The target is PCu(A)C, a bacterial copper chaperone from the Sphaerotilaceae; the sequence used may represent just one domain.

Target sequence: MQALNLNPSRRHWLRLGLGLGLGGLTLLPAARACEFYTDTLRVTHPYCHATDPGATEAVVCMKFDEVSRSDRLVGVTTPVARDAEIAGALARPVVDFLIPAGEETWLHERGTWLRLTGLRQPLHVGRAYPLQLDFEHGGTVLATLTVDYPALRFR

The site combines β-strands, which carry Arg72, Phe97, Leu98, Thr105, Trp106 and His108, with loops at residues 89–92, 100–104 and 110. The binder was a helical minibinder of 92 residues that faced this surface mainly through its fourth helix.

Starting binder: GGFEVSEEMAEELKEKFREEFSKKGSVSEEEVDKAIDRFIKYVRENPDKISEEKYEKAVEEAKELIENASPEDAEIQRHNLINDLITLLEQQ

The two are predicted to dock like this:
């Protein structure tokens, strides 16, 4: 009568099946926004500009929206940098960035942004790199950092 | 106990940030008001953690962030207003 309950792989199937529909539009056009979902929010278009030769830091921008519960970005991991911190207006020597429920919130180079430190390699225009983002409540998302094409500077 | 935000103080705060954003160009006053309402809710939900001095300092510092921003950044500043206010409270 209970033979079906003896198969723990049923839990694994449900988790695998639930994960298959996520992130279907990853890494298509390099200059376009990529969307990544956690349990609490959406991350849109993590990007940076190409770094100069020998650069040790990079400025990373992204948007958070569809925020169902207030959350915090509490970790950033990528193979192209040793560490990360919050920089700019609300700088902190660690990654800790509030994302209030019901708001659209930005990490952006003319405000508060994410800084990668200890770059292990140059970041080249048109390329994309792994970027793991850890949220206090939303969990971990395996996003993609895109290096934007050179922007036309508007004067 | 603790610090309480009156209805008059809430309206004064909305007027303050409406004025700051109006100096930067076309920014929705309705969205500013909505953000301020959410901030006031946060303050009212944490009365034992927030003094009048901390409140006033966070408000002044957030105002300075907007004053120092260029007009082209006004929408980013409006979107981040609640984050700025709450973070500035917490950093004290």
């Amino acid at each position: 009568m209970q033979a079906l309950n003896l198969n723990p792989s049923r839990r694994h199937w449900l988790r695998l099946g639930l994960g298959l529909g996520l992130g279907g539009l990853t890494l298509l056009p390099a200059a376009r926004a990529c969307e990544f979902y956690t349990d609490t929010l959406r991350v849109t278009h993590p990007y940076c500009h190409a770094t100069d030769p020998g650069a040790t830091e990079a400025v990373v921008c992204m948007k958070f929206d569809e925020v169902s519960r207030s959350d915090r970005l509490v970790g950033v991991t990528t193979p192209v940098a040793r560490d990360a911190e919050i920089a700019g207006a609300l700088a902190r020597p660690v990654v800790d960035f509030l994302i209030p429920a019901g708001e659209e919130t930005w990490l952006h180079e003319r405000g508060t942004w994410l800084r990668l430190t200890g770059l292990r390699q140059p970041l080249h225009v048109g390329r994309a790199y792994p970027l793991q983002l850890d949220f206090e409540h939303g969990g971990t998302v395996l996003a993609t950092l895109t290096v934007d094409y050179p922007a036309l500077r508007f004067r | 106990g603790g610090f309480e935000v009156s209805e008059e103080m809430a309206e004064e705060l909305k007027e303050k940030f409406r004025e700051e954003f109006s100096k930067k160009g076309s920014v929705s006053e309705e969205e500013v008001d909505k953000a301020i309402d959410r901030f006031i809710k946060y303050v009212r939900e944490n009365p034992d953690k927030i003094s009048e001095e901390k409140y006033e300092k966070a408000v002044e510092e957030a105002k300075e962030l907007i004053e120092n921003a260029s007009p082209e950044d006004a929408e980013i500043q409006r979107h981040n207003l609640i984050n700025d206010l709450i973070t500035l409270l917490e950093q004290q």

All structures and outcomes were computed rather than measured, with each change judged by how a structure prediction model rated the interface. Every substitution was made in the binder, on the running best at the time.

## Variant 1

The binder was modified through Ile86Leu and Glu90Trp, and its predicted affinity fell sharply. In helix 4, Leu86 kept its contact with target Leu98 and added Pro100, while Trp90 merely grazed target Arg72, with which the glutamate had formed a salt bridge. Binder Asn83 also stopped packing against target Leu98. These shifts did not reveal which substitution was responsible.

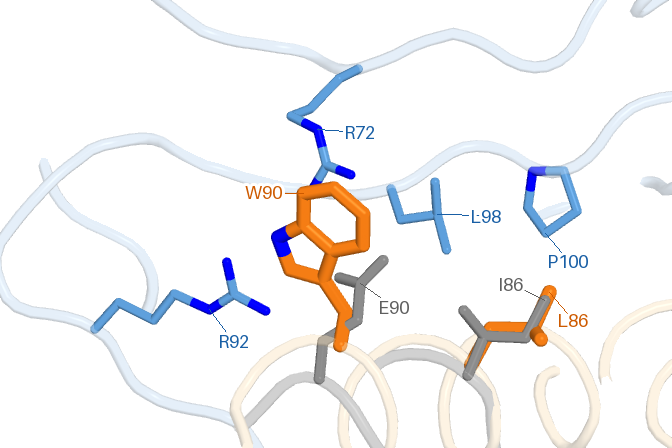
Ile86Leu and Glu90Trp beside target Arg72, Arg92, Leu98 and Pro100, with old side chains gray, new ones orange and target residues blue. In every panel, a dashed line is a polar contact in that particular model; the text goes by what most predictions agree on, which may be fewer bonds.

## Variant 2

By the model's reckoning, the His79Lys and Asn80Leu variant was a far weaker binder than the running best, and it could not be placed reliably. In helix 4, His79 had rested against target Glu104 and Trp106, and Asn80 had hydrogen-bonded to the Trp106 backbone. Leucine's side chain cannot form that bond, a plausible cause, although His79Lys may have contributed.

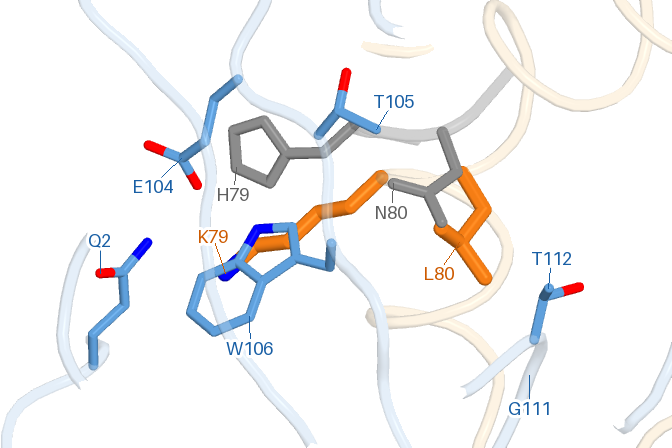
Asn80Leu and His79Lys near target Glu104, Thr105 and Trp106.

## Variant 3

Ile36Val with Asp84Ile was expected to improve binding, and this became the running best. Position 36, in helix 2, had no consistent target contact before or after. In helix 4, Asp84 had lain against target Leu90, which Ile84 only brushed. Removing a charge beside a hydrophobic residue may have helped, but no new contact explained the gain.

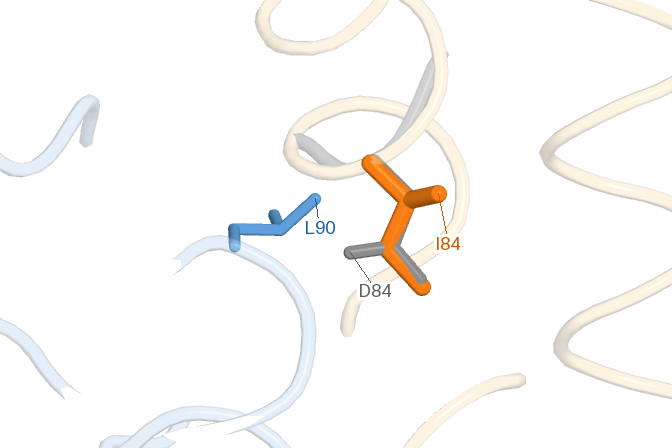
Asp84Ile beside target Leu90.

## Variant 4

The Gln77His and Gln91Arg variant was assessed next, and its predicted binding was stronger than that of the running best. In helix 4, His77 made light new contacts with target Ala89, Arg110 and Gly111. Gln91 had only skimmed the target's 90–92 loop, whereas Arg91 hydrogen-bonded to the Leu90 backbone and packed against Leu90 and Arg92, despite the latter's like charge. Binder Ile76 also reached target Arg110. Both substitutions were carried forward, with the credit unresolved.

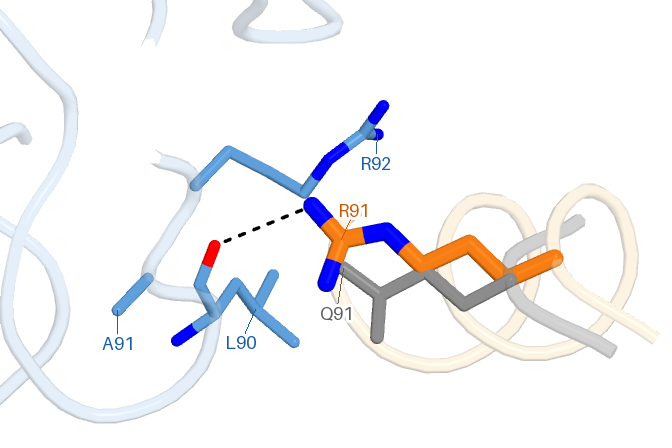
Gln91Arg beside target Leu90, Ala91 and Arg92.

## Variant 5

Lys16Glu, Ile76Met and Ile82Gly were introduced together, and predicted affinity held steady. Position 16, in helix 1, stayed out of contact. In helix 4, the flexible Met76 added target Trp106 and Gly111 to the isoleucine's contacts with His108 and Arg110. Gly82, lacking a side chain, largely gave up target Pro100 and Glu103. Gains and losses may have cancelled, and the substitutions were not kept.

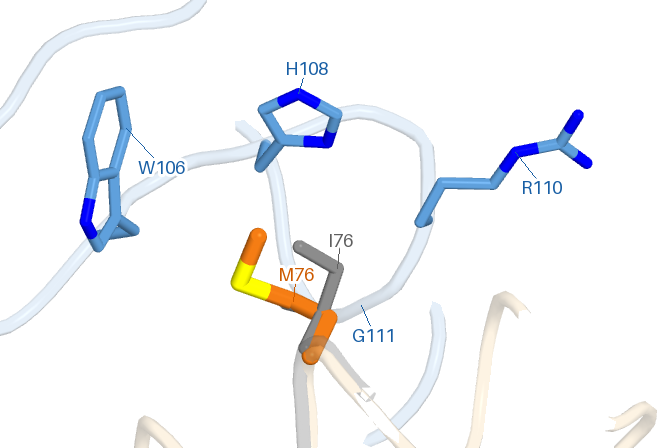
Ile76Met among target Trp106, His108, Arg110 and Gly111.

## Variant 6

The model rated the Asp73Ser and Glu90Phe variant about as good a binder as the running best. Ser73, in helix 4, replaced a salt bridge to target Arg110 with a hydrogen bond to its backbone. Phe90 lost the salt bridge to target Arg72 and found no steady partner. Neither ion pair therefore seemed essential.

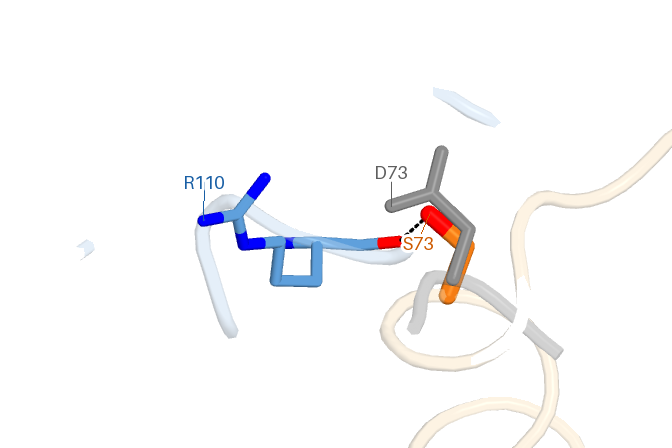
Asp73Ser beside target Arg110.

## Variant 7

Arg38Glu with Ile86Leu was expected to leave binding as it was. From helix 2, Arg38 had bonded to the backbone of target Ala101 and paired with Glu103; Glu38 did neither, as might be anticipated for an acid facing another acid. Leu86 again touched target Leu98 and Pro100. Its tolerance here cast suspicion on Trp90 in variant 1, although the backgrounds differed.

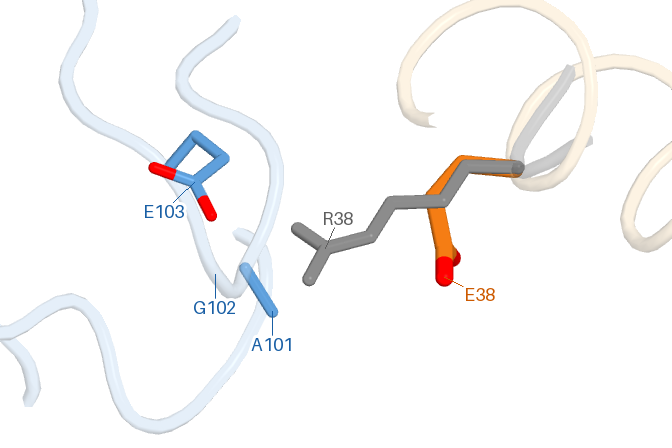
Arg38Glu near target Ala101, Gly102 and Glu103.

## Variant 8

For the Glu72Gln and Asp73Glu variant, computed binding was on par with that of the running best. Both helix 4 positions still lay against target Arg110, but Glu73 did not reproduce the aspartate's salt bridge. The longer acid kept the charge and apparently lost the geometry, at no evident cost.

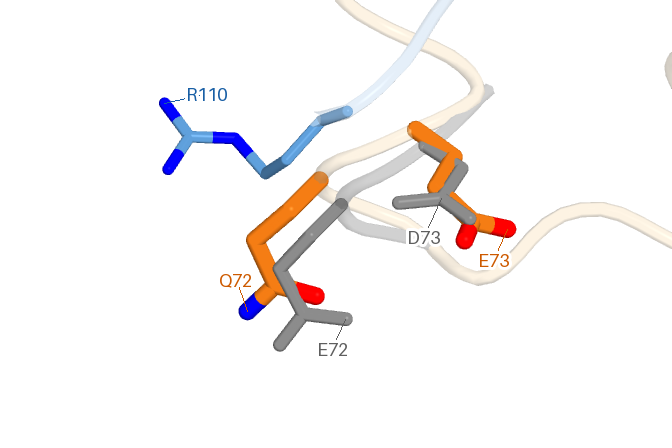
Asp73Glu and Glu72Gln beside target Arg110.

## Variant 9

The binder was altered through Arg38Lys and Leu88Glu, and its modelled affinity stayed level. Lys38, still positive, preserved the salt bridge to target Glu103 and moved the backbone hydrogen bond from Ala101 to Gly102. In helix 4, Glu88 lay against target Leu90 as the leucine had, suggesting that this contact did not require a hydrophobic residue.

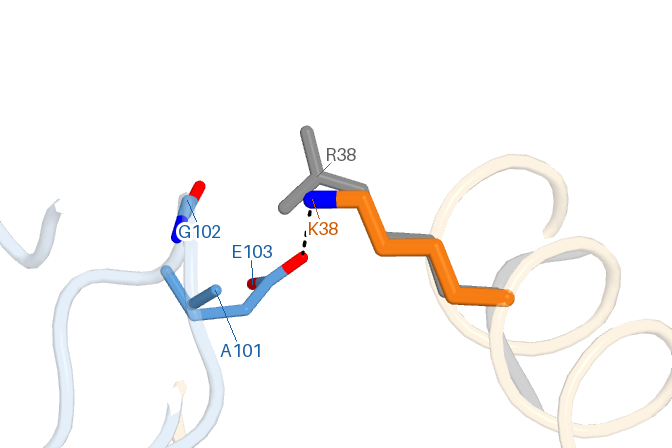
Arg38Lys near target Ala101, Gly102 and Glu103.

## Variant 10

According to the model, the Asn80Asp and Arg91Gln variant bound far more weakly than the running best, with no dependable docked arrangement. Gln91 had been compatible with a defined complex in earlier designs, which pointed toward position 80. Aspartate matches asparagine in size but lacks its amide NH₂, so it probably could not donate the hydrogen bond to the backbone of target Trp106.

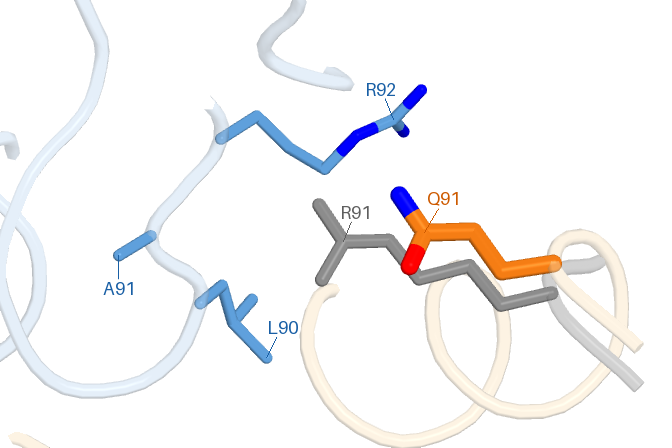
Arg91Gln, laid onto the earlier design's pose, beside target Leu90, Ala91 and Arg92.

## Variant 11

Leu65Phe, Asn80Ile and Glu90Asp together were expected to weaken binding greatly, and the binder's position became uncertain. Leu65, in helix 3, had touched target Ala89, and binder Glu90 had paired with target Arg72. Either change could have mattered, but Ile80 again removed the amide facing target Trp106, offering only hydrocarbon to a polar backbone.

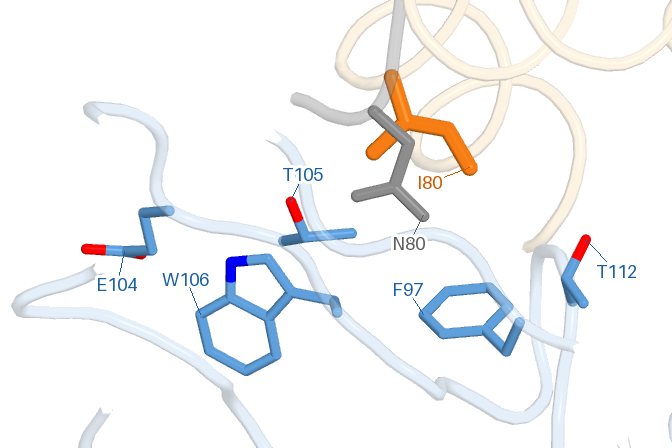
Asn80Ile, laid onto the earlier design's pose, near target Phe97, Thr105 and Trp106.

## Variant 12

With Asp73Gln and Asn80Lys, predicted binding was far weaker than that of the running best, and no trustworthy complex emerged. Position 73 had already tolerated losing its salt bridge to target Arg110, making Lys80 the likelier cause. Lysine can donate hydrogen bonds, but its length and charge presumably did not suit the space beside target Trp106.

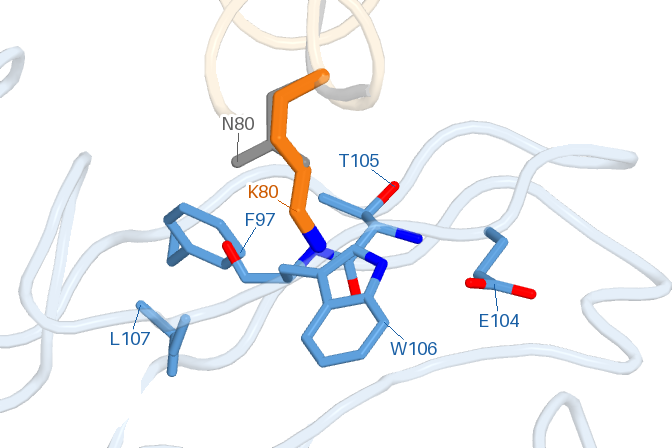
Asn80Lys, laid onto the earlier design's pose, near target Phe97, Thr105 and Trp106.

## Variant 13

Glu72Gln and Asp73Ser were combined, and computed affinity remained about the same. Gln72 stayed against target Arg110, while Ser73 again exchanged the salt bridge for a backbone hydrogen bond. Neutral polar residues thus appeared to serve as well as the two acids.

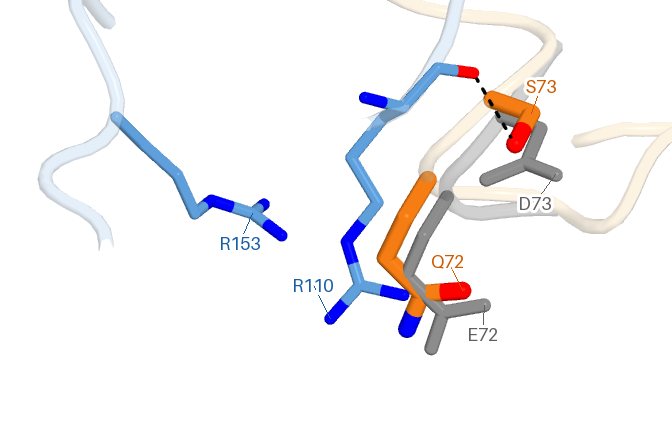
Asp73Ser and Glu72Gln with target Arg110 and Arg153.

## Variant 14

By the model's estimate, the Arg38His and Arg91Glu variant matched the running best. His38 rested on target Pro100 and Glu103, hydrogen-bonding to the latter. Glu91 gave up the arginine's bond to the backbone of target Leu90 but formed a salt bridge with Arg92. Opposite charges at binder position 91 therefore seemed able to engage this loop in different ways.

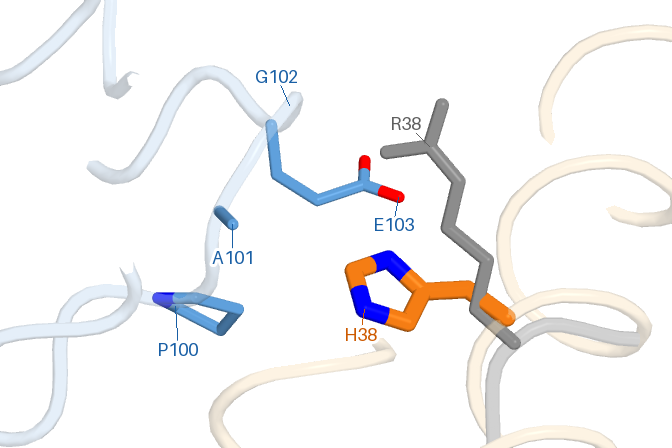
Arg38His near target Pro100, Ala101, Gly102 and Glu103.

## Variant 15

Glu72Ser with Asp73Ser was expected to leave binding essentially unchanged. The short Ser72 scarcely reached target Arg110, and Ser73 once more bonded to that residue's backbone. Even with less side-chain contact, this part of the interface appeared forgiving.

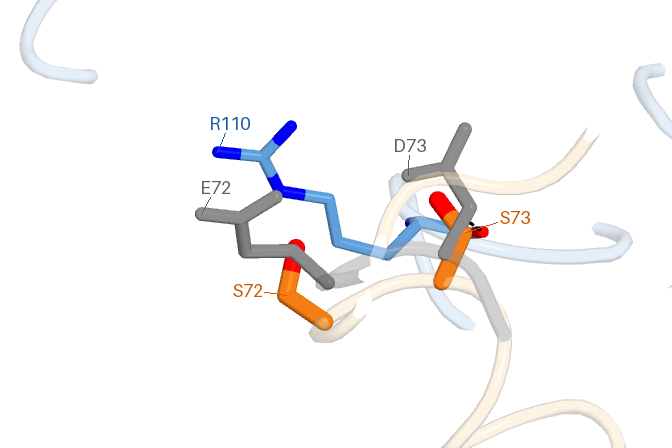
Asp73Ser and Glu72Ser beside target Arg110.

## Variant 16

When the Glu29Asp, Glu61Gln and Ile82Ala variant was assessed, its predicted binding exceeded that of the running best, which it replaced. Positions 29 and 61, in helices 2 and 3, had no steady target contacts. Ala82 kept the isoleucine's contacts with target Pro100 and Glu103. Binder Arg38 gained packing against target Pro100 and Ala101 while losing its salt bridge, and binder Ile86 also reached Pro100.

A methyl group may have let the loop settle closer while preserving contact that glycine had largely lost. Ile82Ala was not tested alone, however.

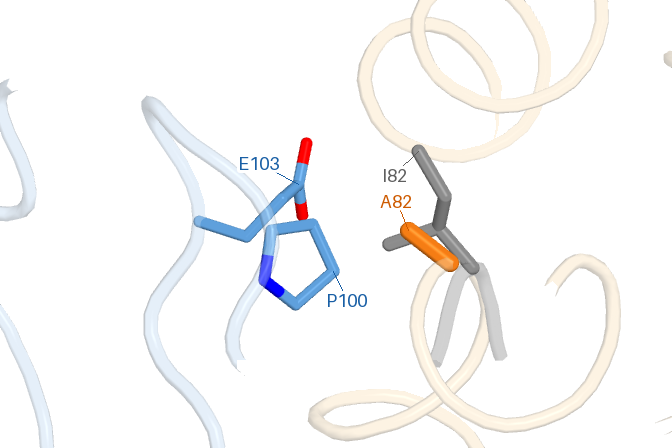
Ile82Ala beside target Pro100 and Glu103.

## Variant 17

The binder was changed through Arg38Lys and Thr87Tyr, and its predicted affinity dropped steeply. Lys38 lay against target Gly102 and Glu103 instead of Pro100 and Ala101. In helix 4, Tyr87 kept the threonine's contact with target Leu90 and added Arg92, while binder Arg91 lost its hydrogen bond and packing on that loop. Since Lys38 had been tolerated earlier, crowding by the bulky ring was the likelier explanation.

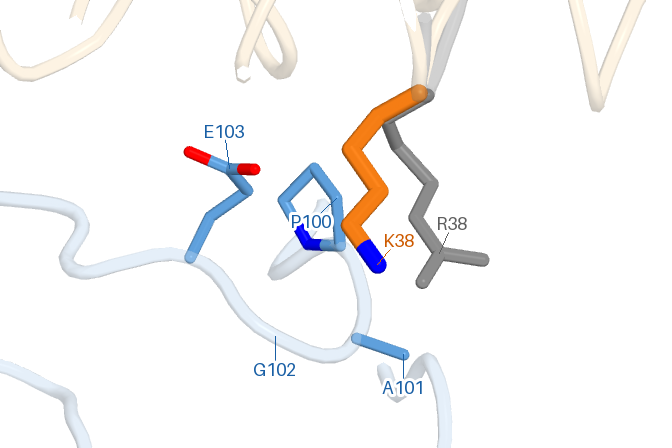
Arg38Lys near target Pro100, Ala101, Gly102 and Glu103.

## Variant 18

The model judged the Asn80Trp and Ile86Thr variant a much weaker binder than the running best and could not position it with confidence. Asn80 had fitted against target Thr105 and Trp106, where an indole was probably too large to reproduce its backbone hydrogen bond. The smaller, more polar Thr86 may also have lost packing against target Leu98 and Pro100.

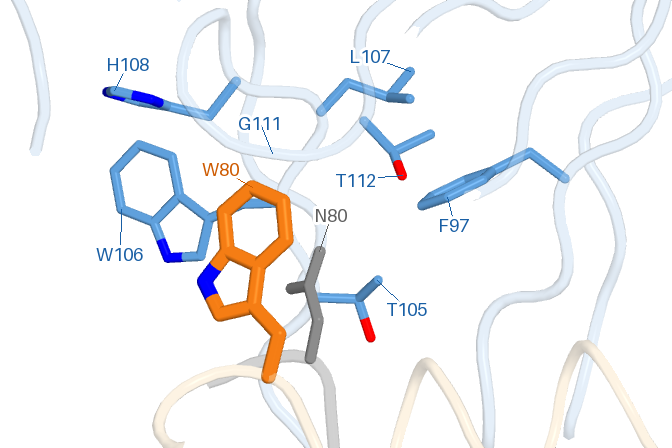
Asn80Trp near target Phe97, Thr105, Trp106 and His108.

## The resulting design

Variant 16 was the best overall, carrying Glu29Asp, Ile36Val, Glu61Gln, Gln77His, Ile82Ala, Asp84Ile and Gln91Arg. Its predicted binding was far stronger than that of the starting design, and its interface was modelled with confidence.

Final binder: GGFEVSEEMAEELKEKFREEFSKKGSVSDEEVDKAVDRFIKYVRENPDKISEEKYEKAVEQAKELIENASPEDAEIHRHNLANILITLLERQ

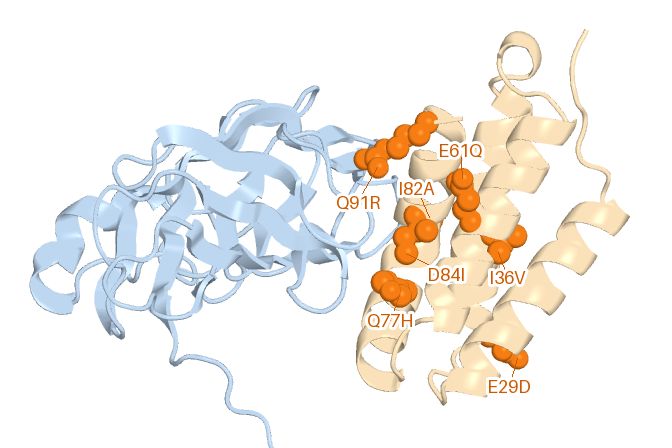
The final complex, with the target pale blue, the binder pale orange and side chains differing from the start as orange spheres.

## What the predictions favored

Above all, the predictions favored asparagine at binder position 80, hydrogen-bonded to the backbone of target Trp106. Every variant that replaced it, whether with leucine, aspartate, isoleucine, lysine or tryptophan, fared far worse, although each also carried other changes. Binder Asn83, never varied, made a second backbone hydrogen bond, to target Leu98.

Around these amides, the favored design used close packing from helix 4: Ile76 against target His108 and Arg110, His79 against Trp106, a small Ala82 against Pro100, and an aliphatic residue at 86 against Leu98 and Pro100. Beside target Leu90, it had a compact Thr87 and an Arg91 that reached the backbone, though glutamate also served at 91.

Charge mattered less, since binder positions 38, 72, 73 and 90 could each lose theirs in variants with little predicted change. The changes to avoid were replacement of Asn80 and, less certainly, tyrosine at 87 or tryptophan at 90.